# Side-chain replacements in a minibinder against a response regulatory domain-containing protein

The target was a response regulatory domain-containing protein.

Target sequence: MTSPSTILVVEDEPLVSMALVDDLETEGFVVIETANAAQAVKILETRSDIRIIITDVDMPGTMDGLMLAAAVADRWPPIRIIVVSGHRSVDITDIPDGSVFYSKPYRSAEIIETMNEMLA

Starting minibinder: SDPRRYAGLSPAERHEAERKDAIEGLGAYQFLKKWTVENPEKSASPEQGKALIAVYDEEIKMLERKLAAM

A model of the two together, with the target as the first chain:
């Protein structure tokens, strides 16, 4: 018997979010979905069980995913970070140490493999 | 999952949605700034903590000006 790991997914495009979340839930993860970084901060303020955050850095709005990743690394350091982007190159030096980057389009299986390594 | 943000909204509906988003973002940055100021030893270095505070301050000022103009 294993406790499921809770994953926070931050993605403003509903079709992209739905496909990834479906695959994560099929793998046995508990998934919390948010559409922007400010909502993600509110979730992180109130929960202590988030193990991994997956955030799109190309989110429109008041806080982008790179800023969110930096804030998470600073405030919630045990949380592991996966960064995704479809519109710009992301230099690995621009994301927190130990974070993993994927360019869109990605395969959920690759992200899930990384998540399992992060949780090992 | 959230429906498309702003798509299909009237100008007045879009204005209100943008205002609500700015208020949410402002609150998030204010919370993060307050925490970083109050917990300087938790940042990876004093320099990193100060850099984050500076970024949070700039975003707060931008959002405050945006809200005032709305």
């Amino acid at each position: 018997m294993t406790s499921p790991s809770t994953i926070l997914v931050v993605e403003d495009e509903p079709l992209v979010s739905m496909a990834l979340v479906d695959d994560l839930e099929t793998e046995g993860f508990v998934v919390i979905e948010t559409a922007n970084a400010a909502q993600a901060v509110k979730i992180l303020e109130t929960r202590s069980d988030i193990r991994i955050i997956i955030t799109d850095v190309d989110m429109p709005g008041t806080m982008d995913g790179l800023m969110l990743a930096a804030a998470v690394a600073d405030r919630w350091p045990p949380i592991r970070i996966i960064v995704v982007s479809g519109h710009r190159s992301v230099d690995i030096t621009d994301i927190p140490d130990g974070s993993v980057f994927y360019s869109k389009p990605y395969r959920s299986a690759e992200i899930i493999e990384t998540m399992n390594e992060m949780l090992a | 999952s959230d429906p498309r943000r702003y798509a299909g909204l009237s100008p007045a509906e879009r204005h209100e949605a943008e205002r609500k988003d700015a208020i949410e973002g402002l609150g998030a940055y204010q919370f993060l700034k307050k925490w970083t100021v109050e917990n300087p030893e938790k940042s990876a270095s004093p320099e990193q903590g100060k850099a984050l505070i500076a970024v949070y301050d700039e975003e707060i000022k931008m959002l405050e000006r945006k809200l005032a103009a709305m």

All complexes described here were computer models, and every binding outcome was predicted from them, not measured.

## Leu32Ile

In the starting design, the first parent, Leu32 on the binder's first helix rested against target Val41, Ala71 and Trp76. Replacing it with isoleucine was predicted to be severely damaging. The mutant could not be placed reliably on the target. Isoleucine is just as hydrophobic but branches closer to the backbone, so shape probably mattered here.

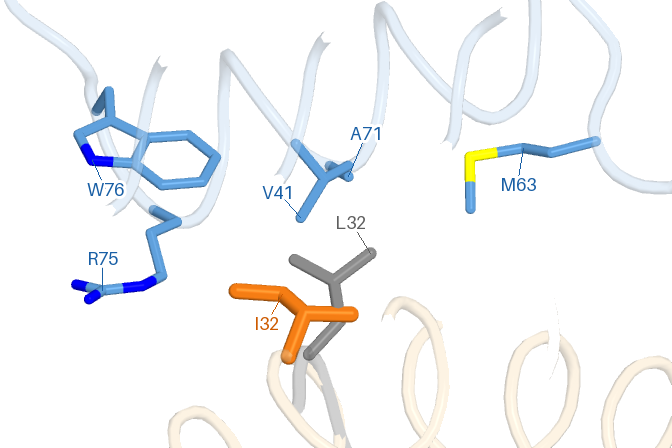
Leu32Ile laid onto the parent's pose, with the old side chain gray, the new one orange and target residues, including Val41, Ala71 and Trp76, blue. Here and below, any dashes link polar atoms that lie close in one sampled model; the text follows the consensus of the predictions, so the two can differ.

## Leu32Tyr/Leu52Arg

This mutant changed both Leu32 and the binder's Leu52, which touched target Asp74 from the second helix. It was predicted to bind worse, and no dependable complex emerged. Tyrosine may have crowded the space around position 32, or arginine may have removed useful nonpolar packing, but the effects could not be separated.

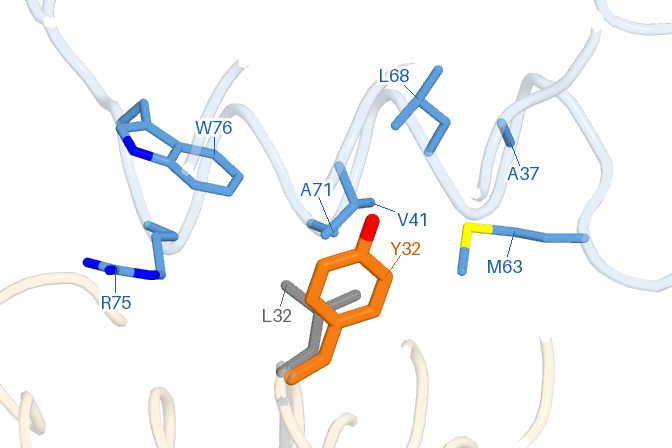
Leu32Tyr laid onto the parent's pose, near target Val41, Leu68, Ala71 and Trp76.

## Trp35Tyr

The binder's Trp35, on the first helix, lay against target Arg75. Tyrosine was predicted to be tolerated, without a benefit that would change the parent. It kept the Arg75 contact, while binder Thr36 gained a hydrogen bond to target Asp74. Either aromatic ring apparently gave the arginine an adequate surface.

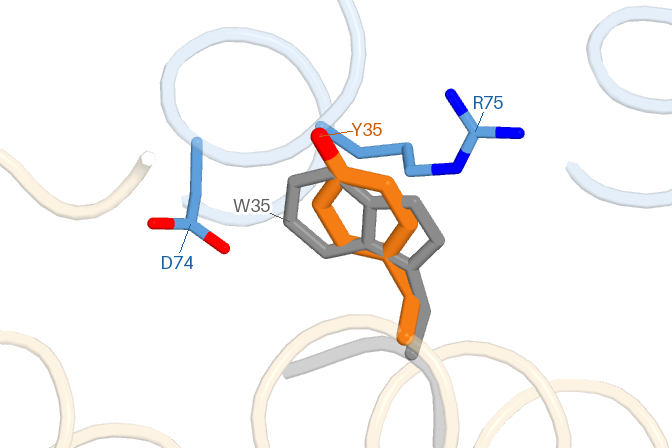
Trp35Tyr beside target Asp74 and Arg75.

## Leu32Tyr/Trp35Asp

Together, binder Leu32 and Trp35 covered target Val41, Ala71, Arg75 and Trp76. With tyrosine and aspartate in their places, the mutant was predicted to bind far worse. It had no convincing bound position. Although aspartate can pair with arginine, that possibility apparently did not offset losing both the leucine's fit and the tryptophan's broad ring.

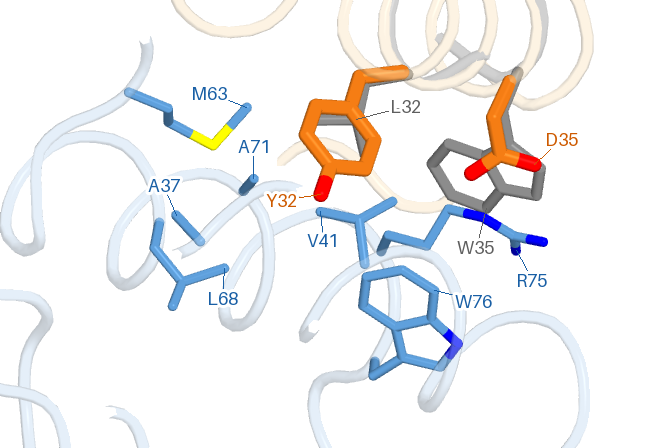
Leu32Tyr/Trp35Asp laid onto the parent's pose, with target Val41, Ala71, Arg75 and Trp76.

## Ser43Phe

Ser43, in a binder loop, formed a hydrogen bond with target Asp74. Phenylalanine was predicted to leave binding about the same and was not kept. The binder adopted a different pose, with the ring against target Met67. New hydrophobic packing may have balanced the lost hydrogen bond.

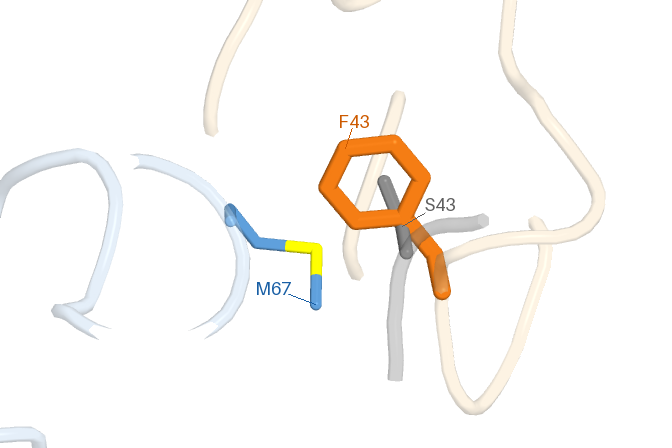
Ser43Phe near target Met67, with the parent laid onto the new pose.

## Leu52Glu

The binder's Leu52, which contacted target Asp74, became glutamate. This replacement was predicted to be highly damaging, and the modelled placement became uncertain. A likely reason was that it exchanged nonpolar packing for a negative charge beside an acidic target residue.

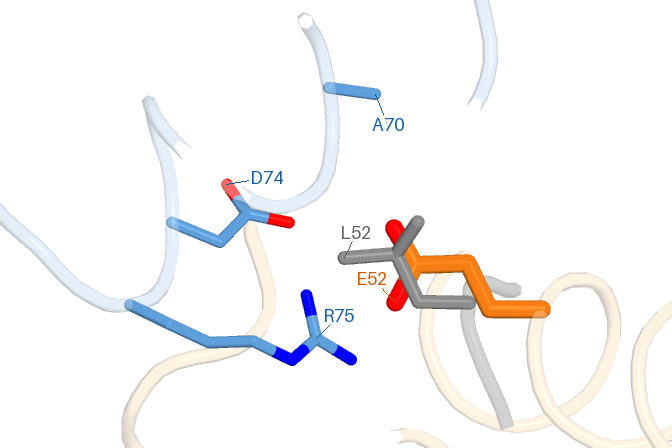
Leu52Glu with target Ala70, Asp74 and Arg75.

## Tyr29Arg

On the binder's first helix, Tyr29 hydrogen-bonded to the backbone of target Thr62 and leaned on Met63 and Met67. The arginine mutant was predicted to bind much worse. No trustworthy pose was found. A flexible, charged side chain was probably a poor substitute for a ring against the two methionines.

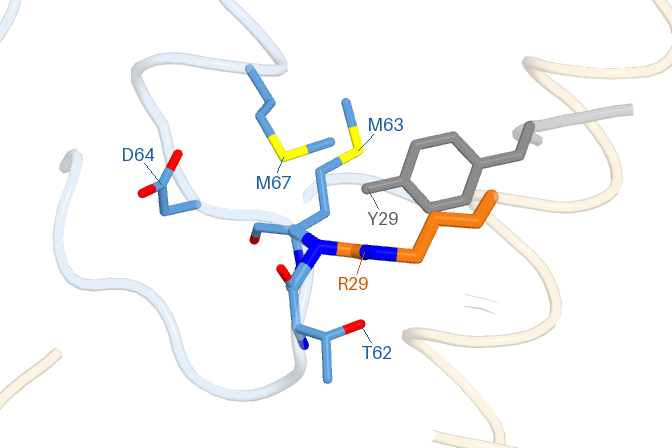
Tyr29Arg with target Thr62, Met63, Asp64 and Met67.

## Lys42Asp

The binder's loop residue Lys42 only grazed target Asp74. Reversing its charge with aspartate was predicted to be neutral, so the parent stayed. Asp42 made marginal contact with target Asp74 and Arg75, and binder Asp2 newly touched target Pro60. Position 42 seemed to contribute little direct contact with either charge.

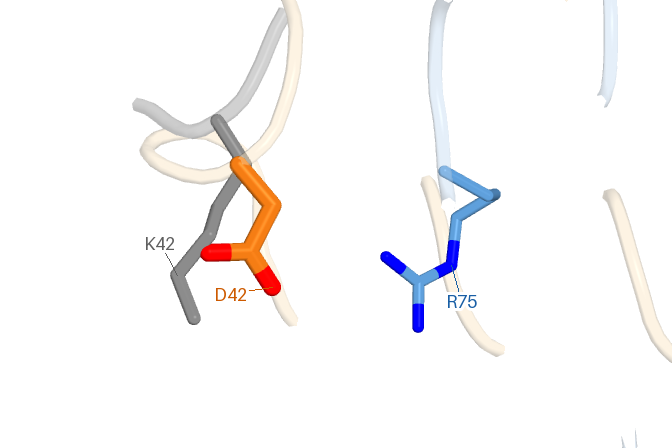
Binder Lys42Asp near target Arg75.

## Ala22Ile/Glu24Gln

Both first-helix positions lay at the fringe of the interface, Ala22 near target Thr62 and Glu24 near target Asn36, Ala38 and Gln39. The double replacement was predicted to be tolerated but was not carried forward. Ile22 remained peripheral, while Gln24 hydrogen-bonded to Asn36 and touched Ala38. Binder Arg4 gained a salt bridge to target Glu13, but binder Asp2 approached the similarly charged target Asp12, so gains and costs may have cancelled.

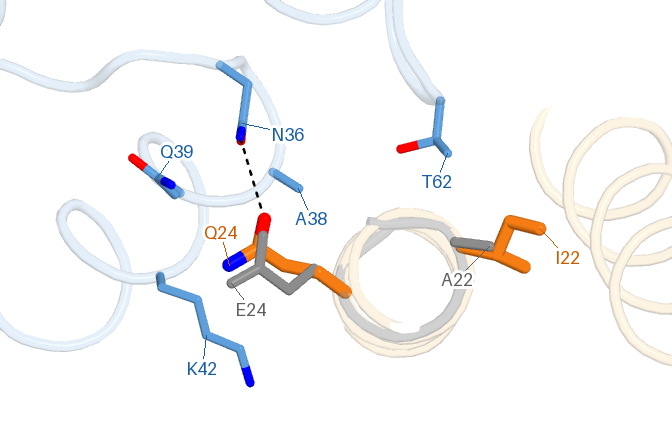
Ala22Ile/Glu24Gln with target Asn36, Ala38, Gln39 and Thr62.

## Ala28Leu/Lys42Tyr

Ala28, on the binder's first helix, sat against target Ala38 and Val41, while binder Lys42 skimmed target Asp74. Introducing leucine and tyrosine was predicted to be damaging, and left the binding mode unresolved. Leucine may have been too large for the alanine's space, although neither replacement was tested alone.

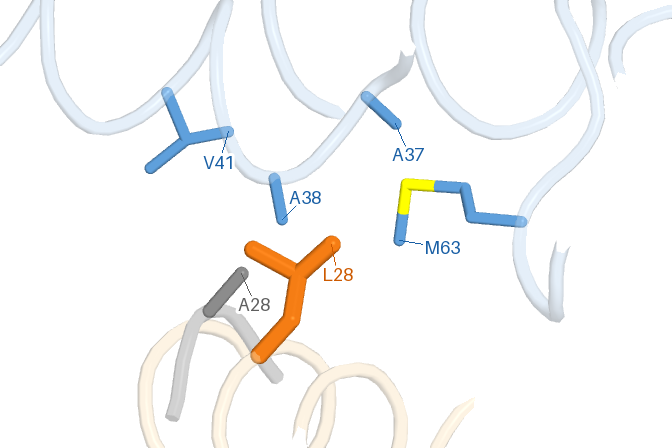
Ala28Leu with target Ala37, Ala38, Val41 and Met63.

## Leu32Glu

Glutamate took the place of binder Leu32, beside target Val41, Ala71 and Trp76. The mutant was predicted to bind worse and gave no reliable complex. Burying a carboxylate among nonpolar groups was probably costly. Taken with the isoleucine and tyrosine mutants, this suggested that the site favored both leucine's shape and its hydrophobicity.

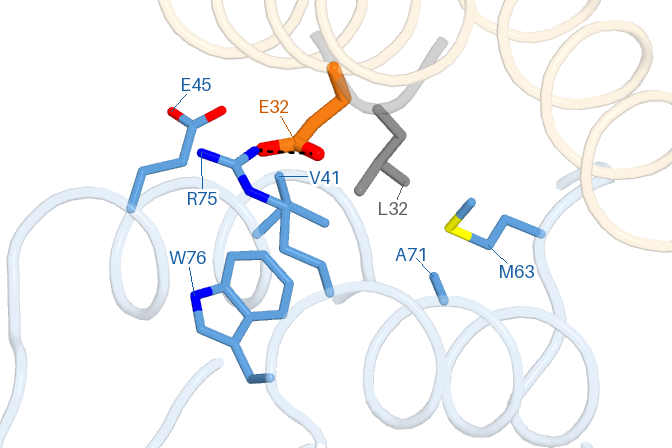
Leu32Glu with target Val41, Glu45, Ala71 and Trp76.

## Asp21Thr

Asp21, on the binder's first helix, scarcely reached target Thr62. Threonine was predicted to make little difference and was not adopted. It only brushed target Gly61 and Thr62, probably too lightly for the change in chemistry to matter.

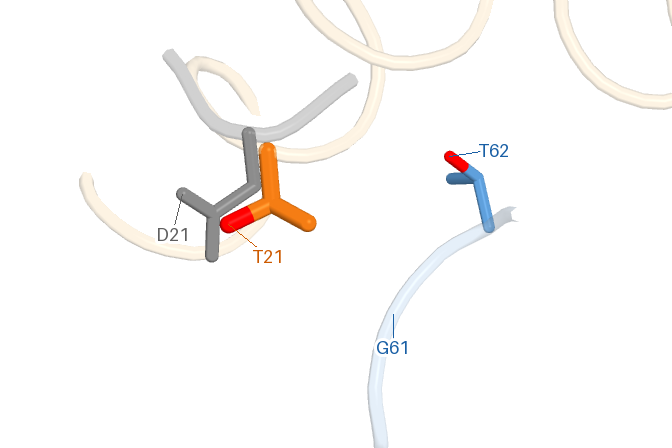
Asp21Thr near target Gly61 and Thr62.

## Lys42Glu

Binder Lys42, with its glancing contact to target Asp74, was changed to glutamate. The replacement was predicted to be advantageous, and this mutant became the parent. Glu42 still hardly touched Asp74. Elsewhere, binder Asp2 met target Pro60, binder Arg4 formed a salt bridge with target Glu13, and binder Thr36 hydrogen-bonded to target Asp74.

The contacts did not clearly explain the gain, since each had also appeared in a neutral mutant. Charge reversal alone was an unlikely cause, because aspartate had brought no benefit.

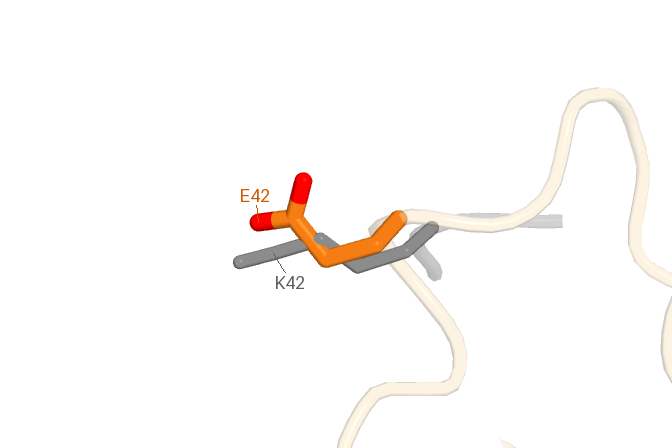
Binder Lys42Glu, with no target residue close enough to be drawn.

## Phe31Arg

In the new parent, Phe31 on the first helix lay against target Glu45 and Trp76. With arginine there, the mutant was predicted to bind better, and it became the parent in turn. Arg31 kept the contact with Glu45 and added a salt bridge to it, a plausible source of the gain, since a phenyl ring offers a carboxylate no opposite charge.

The binder also shifted. Its Glu24 paired with target Lys42, its Tyr29 reached target Ala38, and its Ser43 made a backbone hydrogen bond to target Asp74. Binder Ala28 left Ala38, and the recently gained contacts of binder Asp2 and Arg4 disappeared.

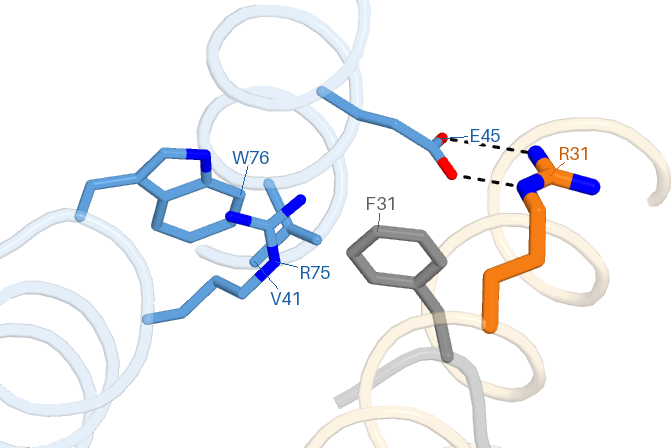
Phe31Arg with target Val41, Glu45, Arg75 and Trp76.

## Ser1Ala/Glu58Asn

The binder's terminal Ser1 had no consistent partner, while Glu58 on its second helix touched target Thr62. Alanine and asparagine were predicted to be tolerated, leaving the parent unchanged. Ala1 likewise found no partner and Asn58 still met Thr62, suggesting that this contact did not need a negative charge.

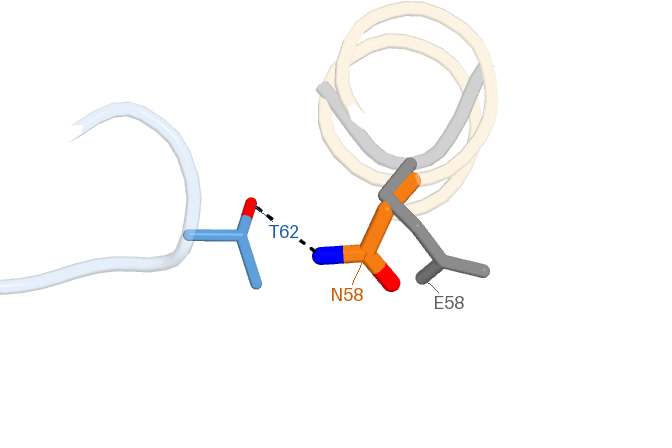
Glu58Asn beside target Thr62.

## Gly25Trp/Tyr29Phe

On the binder's first helix, Gly25 made no lasting target contact, while Tyr29, one turn along, now touched target Ala38 and hydrogen-bonded to its backbone. This pair of replacements was predicted to be advantageous, and both passed into the parent. Trp25 spread over target Ala38, Gln39 and Lys42, and Phe29 settled against target Ala38, Val41 and Met63.

There were apparent costs. The tyrosine's hydrogen bond was gone, as were binder Glu24's salt bridge, Ser43's backbone hydrogen bond and Val55's contact with target Thr62. Binder Arg31 also came near the positive target Lys42. Broader aromatic packing probably outweighed these changes, though neither replacement could be credited alone.

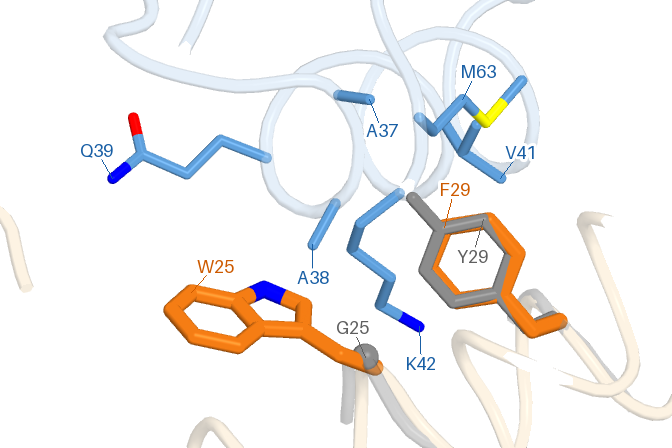
Gly25Trp/Tyr29Phe with target Ala38, Gln39, Val41, Lys42 and Met63.

## Leu52Tyr

By now, binder Leu52 nestled among target Met67, Ala70, Ala71 and Asp74. The tyrosine mutant was predicted to bind far worse. Tyr52 retained only Ala70 and Asp74, and the pose moved, with binder Trp25 trading target Gln39 for Ala37. The long, rigid ring probably could not fit where leucine had, and new contacts elsewhere did not appear to compensate.

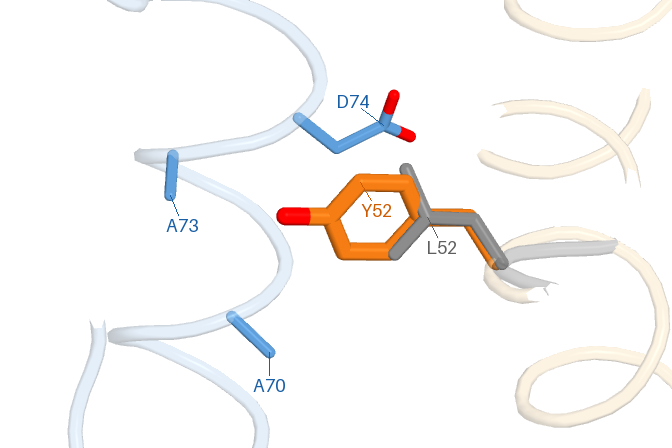
Leu52Tyr near target Ala70, Ala73 and Asp74, with the parent laid onto the new pose.

## Trp25Asp

Binder Trp25, which covered target Ala38, Gln39 and Lys42, was replaced with aspartate. The change was predicted to be damaging. In a displaced pose, Asp25 touched target Thr62 instead, and binder Phe29 lost target Ala38, although binder Ala28 gained contacts with Ala38 and Val41. A short acidic side chain presumably could not replace the broad indole surface, which supported a role for tryptophan in the parent.

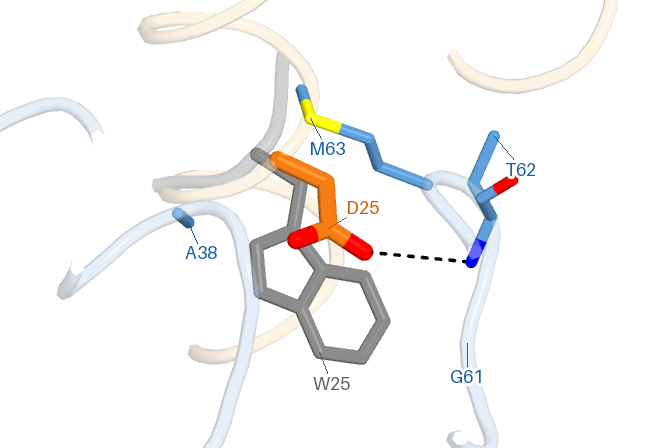
Trp25Asp with target Ala38, Gly61, Thr62 and Met63, the parent laid onto the new pose.

## Gly25Trp/Tyr29Phe/Phe31Arg/Lys42Glu

The best design overall carried these four replacements. It was predicted to bind far better than the starting design, and its interface was modelled with confidence.

Final minibinder: SDPRRYAGLSPAERHEAERKDAIEWLGAFQRLKKWTVENPEESASPEQGKALIAVYDEEIKMLERKLAAM

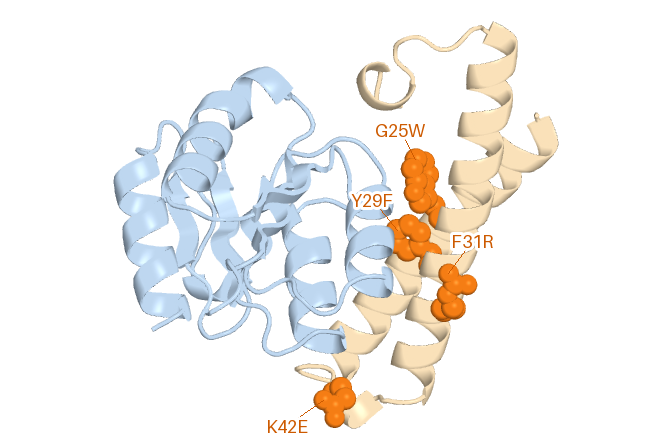
The whole final complex, with the target pale blue, the binder pale orange and the side chains of Gly25Trp/Tyr29Phe/Phe31Arg/Lys42Glu as orange spheres.

## What the predictions favored against this target

The predictions favored a closely fitted hydrophobic center built on two binder leucines: Leu32 against target Val41, Arg75 and Trp76, and Leu52 against target Met67, Ala70, Ala71 and Asp74. Aromatic binder residues extended it, with Trp25 over target Ala38, Gln39 and Lys42, Phe29 on target Ala38, Val41 and Met63, and Trp35 on target Arg75, where tyrosine had also served.

Around this center, they favored arginine at binder position 31 to pair with target Glu45 and, for unclear reasons, glutamate at binder position 42. Hydrogen bonds also linked binder Ser43 to target Asp74, and the untested binder Glu59 to target Thr62 and Met63. Binder positions 1, 21, 22, 24, 43 and 58 accepted the replacements tried without benefit.

The predictions argued against replacing either central leucine, even with isoleucine at position 32, and against exchanging the rings at binder positions 25 and 29 for the charged side chains tried. Extra bulk at position 28 and aspartate at position 35 also looked best avoided, although each was seen only in a double mutant.